The target is an N-acetyltransferase domain-containing protein.

Target sequence: MDDHDFGALTAVRLNAYSRADQNEILGDGADPFGVSETGLTWLPKEEHFGVRSAAGRLVAHAGLLRLPTAIGGSATEVIGVGGVAVAPDLRGRGLARTVLTAALDHARTLGPRHALLFCRPPLVALYDRLGWRELTGDVHVEQPDGPVVMPLRTMWTPLGTGPEAAPWPEGEVRLLSFPM

Starting minibinder sequence: MLELFEAAIEEFEKFDEPRLADIKKKMLKRMRRILKELLELRESSGGGSSEEEIELNIAARTFIRNEFYYLAQQLQ

This is the structural model for those sequences.
């Protein structure tokens, strides 16, 4: 496959994102998101964005969910970004940036001022290069039997651009829902 | 408002599906706890600004929607 075939690809909104779609990107049996390893209950994303190759194969995905949060004594909302996947054979070609740019462009129309995501430690550097920053304090998330501290790393990015970009608010961070 | 959240709890208590009894119990416990926390956040804001009430209402609606997602997943 010539790397140049992917330089002009754009992300599109998807109507749905099934386990079969995930397998098309990642192959059967993979759990690269770490969901089963955490033992946590996770929510599905509501909105999905993907990149297809010229041959029609789904090769990248990112999903969004609005999240009720309490930060530093204020109730608010953030946009959760999750299900980020790039076909292993096509990594290193800008597809994560492409699909995240499309997802974040949509997220900027929704109202919340910040997006967040959860990732395993090796992926922190990837998201840092994509302009995300890490939260260093604990993040609390709901689970069926009560709140727990999120065991994954939490990255954030502002949804405003330029002078409209707001820093992450100070104080304790609590998702008032399950993670995604 | 938070009265909408309280009303949602009351309607959910009336929902009677035996296959979901354990899930319903856990969801009601969470809903009551989150309502308490939202009321505490309203009190700690010192204040009654229309912007704070809007944020509390958005959080409550988003929480309720996400509980419906969780319930729907349990039915699959």
């Amino acid at each position: 496959m010539d790397d140049h075939d992917f330089g002009a690809l754009t992300a599109v909104r998807l109507n749905a994102y099934s386990r079969a779609d995930q397998n098309e990107i990642l192959g059967d049996g993979a759990d690269p998101f770490g969901v089963s390893e955490t033992g946590l209950t996770w929510l599905p994303k509501e909105e999905h964005f993907g990149v297809r190759s010229a041959a029609g194969r789904l090769v990248a995905h990112a999903g969004l969910l609005r999240l009720p949060t309490a930060i530093g004594g204020s109730a608010t909302e953030v946009i959760g970004v999750g299900g980020v996947a790039v076909a292993p054979d096509l990594r290193g070609r800008g597809l994560a940036r492409t699909v995240l740019t499309a997802a974040l462009d949509h997220a900027r129309t929704l109202g919340p001022r910040h997006a967040l995501l959860f990732c395993r430690p090796p992926l922190v550097a990837l998201y840092d290069r994509l302009g995300w920053r890490e939260l260093t304090g604990d993040v609390h998330v709901e689970q069926p039997d009560g709140p727990v501290v999120m065991p994954l790393r939490t990255m954030w990015t502002p949804l405003g651009t330029g002078p409209e970009a707001a820093p992450w608010p100070e104080g304790e961070v609590r998702l008032l829902s399950f993670p995604m | 408002m938070l009265e909408l959240f309280e009303a949602a709890i009351e309607e959910f208590e009336k929902f009677d599906e035996p296959r979901l009894a354990d899930i319903k119990k856990k969801m009601l416990k969470r809903m009551r706890r989150i309502l308490k926390e939202l009321l505490e956040l309203r009190e700690s804001s010192g204040g009654g600004s229309s912007e704070e009430e809007i944020e509390l209402n958005i959080a409550a609606r988003t929480f309720i929607r996400n509980e419906f997602y969780y319930l729907a997943q349990q039915l699959q």

All structures and binding outcomes here are computed predictions, not measurements.

For R30→V/A59→L, predicted binding to the target is far lower than for the starting sequence. In helix 2 of the binder, R30 lies against target E142 and F178 and hydrogen-bonds to the backbone of P144, while A59 in helix 3 only grazes target P68, A75 and T76. The variant has no reliable modelled placement. Valine cannot make arginine's hydrogen bond and leucine may crowd its neighbours, so either substitution could be responsible. The start remains the parent sequence.

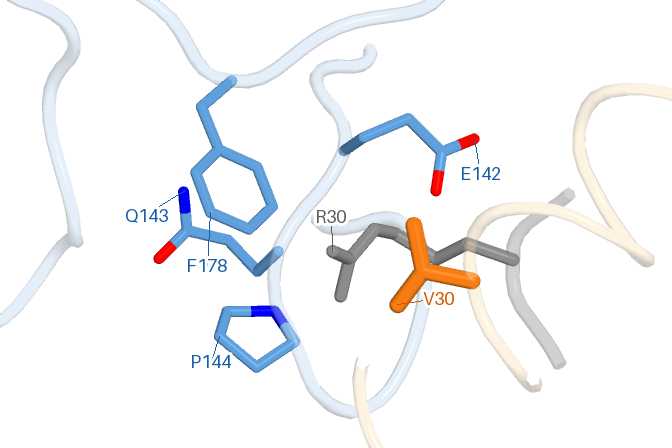
R30→V, with the old side chain in gray, the new one in orange, and target E142, Q143, P144 and F178 in blue. Each close-up shows one of several predicted models, with close polar atoms joined by dashes; a bond that most other predictions lack is treated as absent in the text.

The next design carries T62→H and is predicted to bind more strongly than the parent sequence. In helix 3, T62 rests against target R66, L67 and P68 and hydrogen-bonds to E77. Histidine keeps the R66 contact and the hydrogen bond, and also packs against E77, suggesting that its larger polar ring suits this acidic neighbour. Elsewhere, binder N66 gains a hydrogen bond to target S177, while binder Y69 and Q73 lose contact with target P44. T62→H is carried forward.

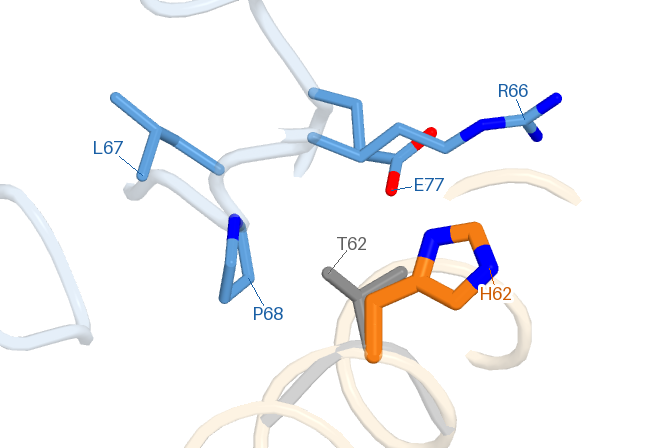
T62→H beside target R66, L67, P68 and E77.

With I34→W/E67→A, the modelled association with the target seems to deteriorate sharply. Binder I34 in helix 2 lightly touches target E142, R174 and L176, and E67 in helix 3 brushes target F178. Tryptophan only skims E142, and alanine has no lasting contact. The binder shifts, bringing its I23 and M27 against target P144 while R30 loses its hold on target E142, P144 and F178. Added bulk, lost charge or both may drive the move, and neither substitution is kept.

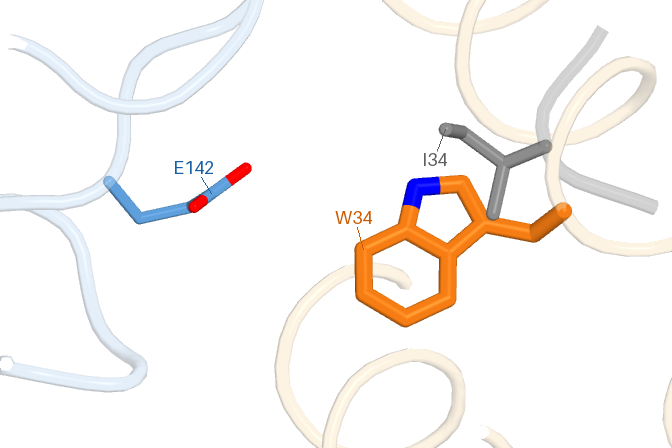
I34→W near target E142, with the two binders superimposed.

For E67→L, computed binding is far lower. Glutamate's marginal contact with target F178 gives way to a complex that cannot be modelled with confidence. A hydrophobic residue might look like a natural partner for phenylalanine, and so faint a contact does not explain the loss. The parent sequence keeps E67.

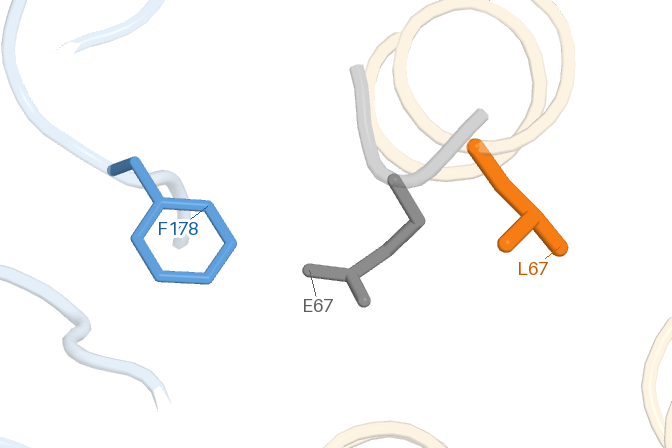
E67→L near target F178, overlaid on the parent's pose.

A design with Y70→W is expected to bind much more weakly than the parent sequence. At this helix 3 position, both rings sit against target T41, P144 and F178. The differences appear further along the helix, where binder E55 loses its hydrogen bond to target T76 and binder A59 leaves target P68. The larger ring may disturb how the helix sits, though the local contacts do not account for so large a drop. Y70 stays.

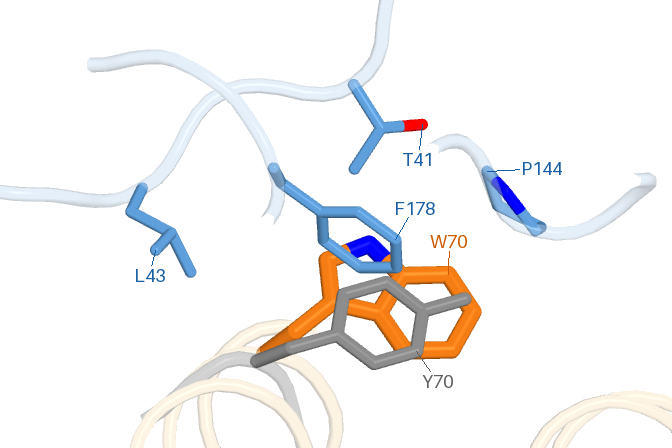
Y70→W among target T41, L43, P144 and F178.

With H62→L/E67→D, the predicted association seems to hold. Leucine lies against target R66, P68 and E77 without histidine's hydrogen bond, and the shorter aspartate makes no steady target contact. Binder R30 trades its hydrogen bond to the target P144 backbone for a salt bridge with E142, and binder F63 leaves target L176. Gains and losses may cancel, with the negative charge at position 67 preserved. The parent sequence is unchanged.

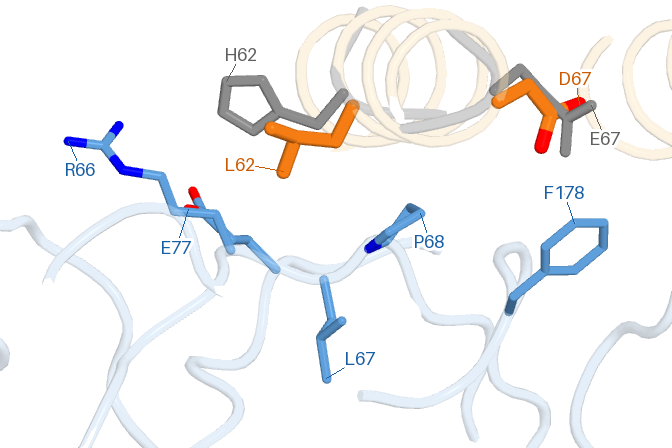
H62→L/E67→D with target R66, L67, P68, E77 and F178.

For N66→R, modelled binding is far lower. Binder N66 in helix 3 sits against target L43 and hydrogen-bonds to S177 and the backbone of target R66. No dependable pose emerges for the variant. A long, positive side chain plausibly fits poorly where a compact amide makes short-range bonds, especially near a target arginine. N66 is retained.

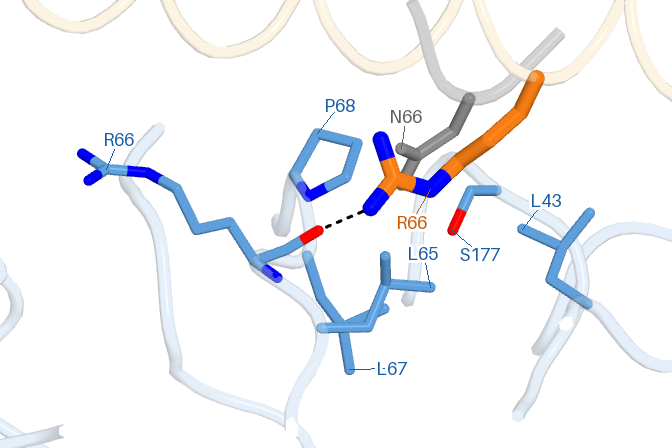
Binder N66→R amid target L43, L65, R66, L67, P68 and S177.

Evaluated next, E67→S is predicted to bind much more weakly than the parent sequence. Serine grazes target F178 just as glutamate does, yet the binder moves. Its R30 lets go of target E142, P144 and F178, while its I23 and M27 settle against P144. This resembles the shift with I34→W/E67→A and suggests that an acid at position 67 helps indirectly, perhaps by positioning R30. The substitution is dropped.

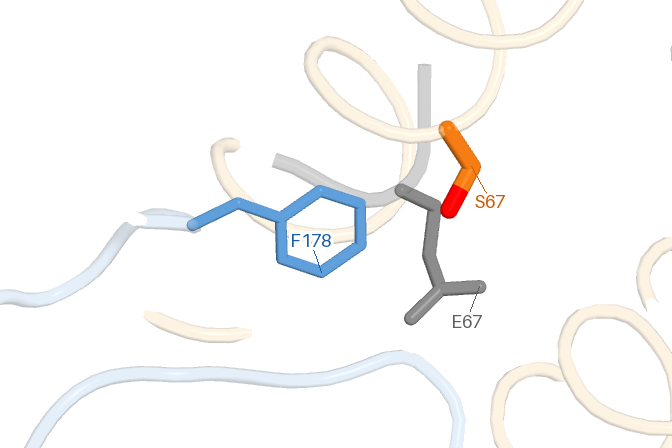
E67→S near target F178, with the two binders superimposed.

With E37→H/E67→D, the computed association seems to weaken greatly. Binder E37 in helix 2 forms a salt bridge with target R174, which a mostly neutral histidine is unlikely to replace, while E67 only brushes target F178. The variant's placement is too uncertain to give new contacts. Aspartate is tolerated alongside H62→L, which points toward the lost salt bridge, but neither substitution is tested alone. Both are set aside.

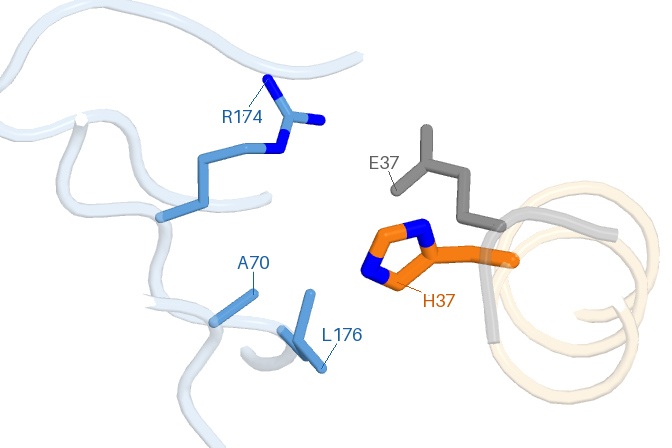
E37→H beside target A70, R174 and L176.

For I34→L/L41→A, predicted binding is far lower. Both positions lie in helix 2, where I34 skims target E142, R174 and L176, and L41 rests on the target loop at G73. The design finds no well-defined position on the target. Alanine probably falls short of the loop, although the altered branching at position 34 may also matter. The parent sequence stands.

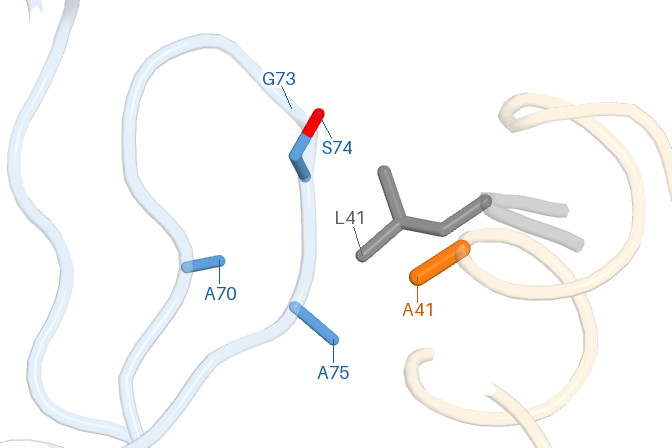
L41→A facing target A70, G73, S74 and A75.

The design carrying F12→L/Y69→K is expected to bind more strongly than the parent sequence. Position 12 in helix 1 has no steady target contact before or after. In helix 3, Y69 lies against target E46 and L65 and hydrogen-bonds to E46, whereas lysine lies along P44 and L65, with no salt bridge to E46. Some contacts elsewhere disappear, including the hydrogen bond from binder E55 to target T76. The flexible lysine may fit this edge better, or L12 may adjust the binder's own packing, but the contacts do not settle which. Both substitutions join H62 in the parent sequence.

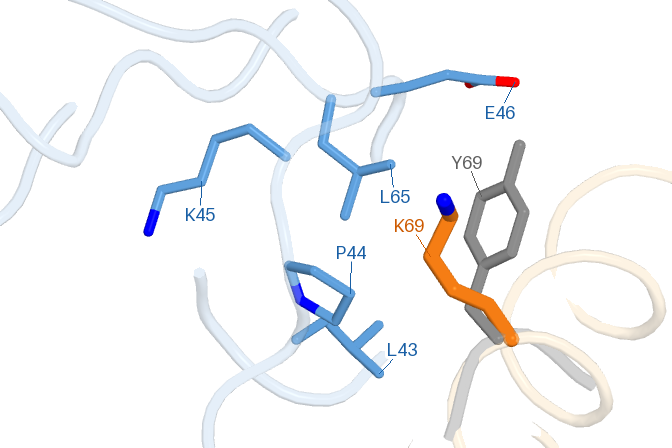
Y69→K alongside target L43, P44, K45, E46 and L65.

With K26→R, the modelled association seems to deteriorate severely. Binder K26 in helix 2 lies across target P144 and D145 and forms a salt bridge with D145. Arginine keeps the charge but yields no trustworthy pose. Its broader, flat tip may suit this loop less well than lysine's small amine, and K26 stays.

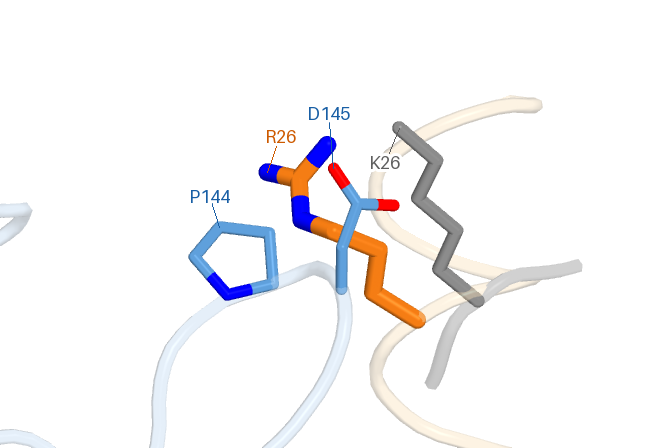
K26→R beside target P144 and D145, overlaid on the parent's pose.

For N66→W, computed binding is lower. Tryptophan keeps the contact with target L43 and the hydrogen bond to the backbone of target R66, and spreads onto E46, L65 and P68. However, the bond to target S177 goes, binder K69 leaves target L65, and binder Q73 loses its hydrogen bond to the target W42 backbone. The extra packing apparently does not repay these losses, so the parent sequence keeps N66.

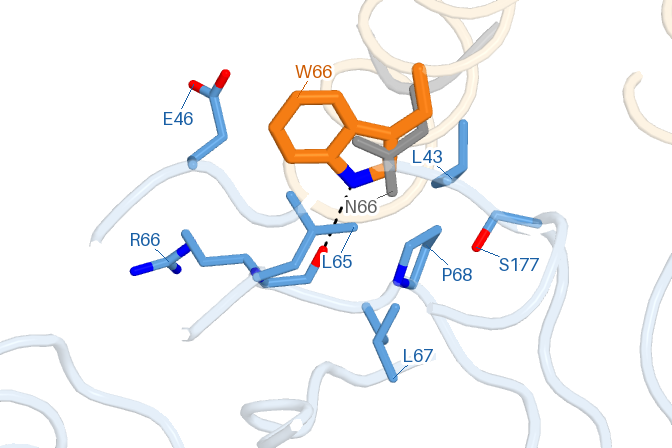
Binder N66→W among target L43, E46, L65, R66, L67, P68 and S177.

Evaluated alone, L41→A is predicted to bind far more weakly than the parent sequence. Without the leucine that covers target G73, the binder cannot be placed reliably. The loss therefore needs no change at position 34, at least in this parent. Glycine leaves the loop backbone exposed, and a long nonpolar side chain may be needed to reach it. L41 is retained.

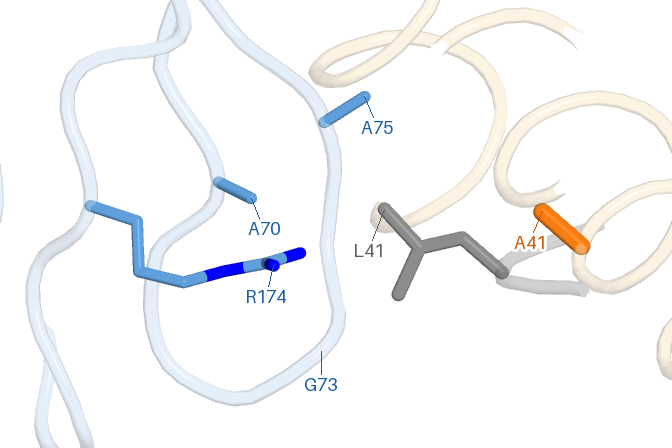
L41→A with target A70, G73, A75 and R174, overlaid on the parent's pose.

With Y70→T, the predicted association seems to fall off steeply. Binder Y70 spans target T41 and F178, while the threonine variant has no convincing bound arrangement. Threonine keeps a hydroxyl but probably lacks the reach and flat surface of the ring. Together with Y70→W, this suggests a site suited to tyrosine's size and shape. The substitution is not kept.

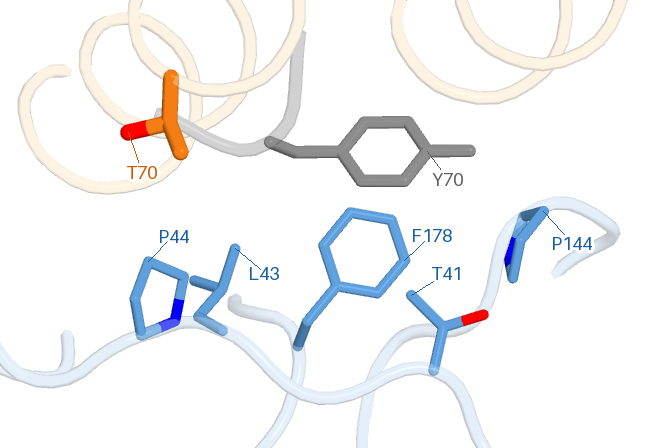
Y70→T near target T41, L43, P44, P144 and F178.

The best design of the series carries F12→L/T62→H/Y69→K. It is predicted to bind far better than the start, and its interface is modelled with confidence.

Final sequence: MLELFEAAIEELEKFDEPRLADIKKKMLKRMRRILKELLELRESSGGGSSEEEIELNIAARHFIRNEFKYLAQQLQ

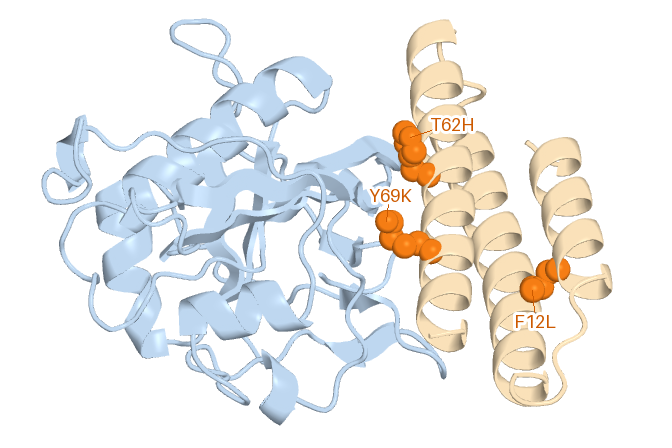
The whole final complex, with the target in pale blue, the binder in pale orange, and side chains that differ from the start as orange spheres.

Against this target, the predictions favor an interface carried by binder helices 2 and 3. Helix 2 supplies complementary charges, with K26 meeting target D145, R33 meeting target E142, and E37 meeting target R174. Its long R30 reaches the target P144 backbone, and its nonpolar L41 covers target G73.

On helix 3, the predictions favor histidine at 62 to pack against and hydrogen-bond with target E77, a compact amide at 66 for target S177 and the R66 backbone, and tyrosine at 70 across target T41 and F178. Binder F63 adds hydrophobic contact with target P68 and L176, and binder R65 pairs with target E46. An acid at 67 appears valuable despite little direct contact, and K69 is supported only together with L12.

The predictions argue against shrinking binder L41, making Y70 much larger or smaller, placing bulky residues at 66, removing the charge at 67, or treating arginine as interchangeable with lysine at 26. Replacing R30 or E37 also looks risky, though that evidence comes only from paired substitutions.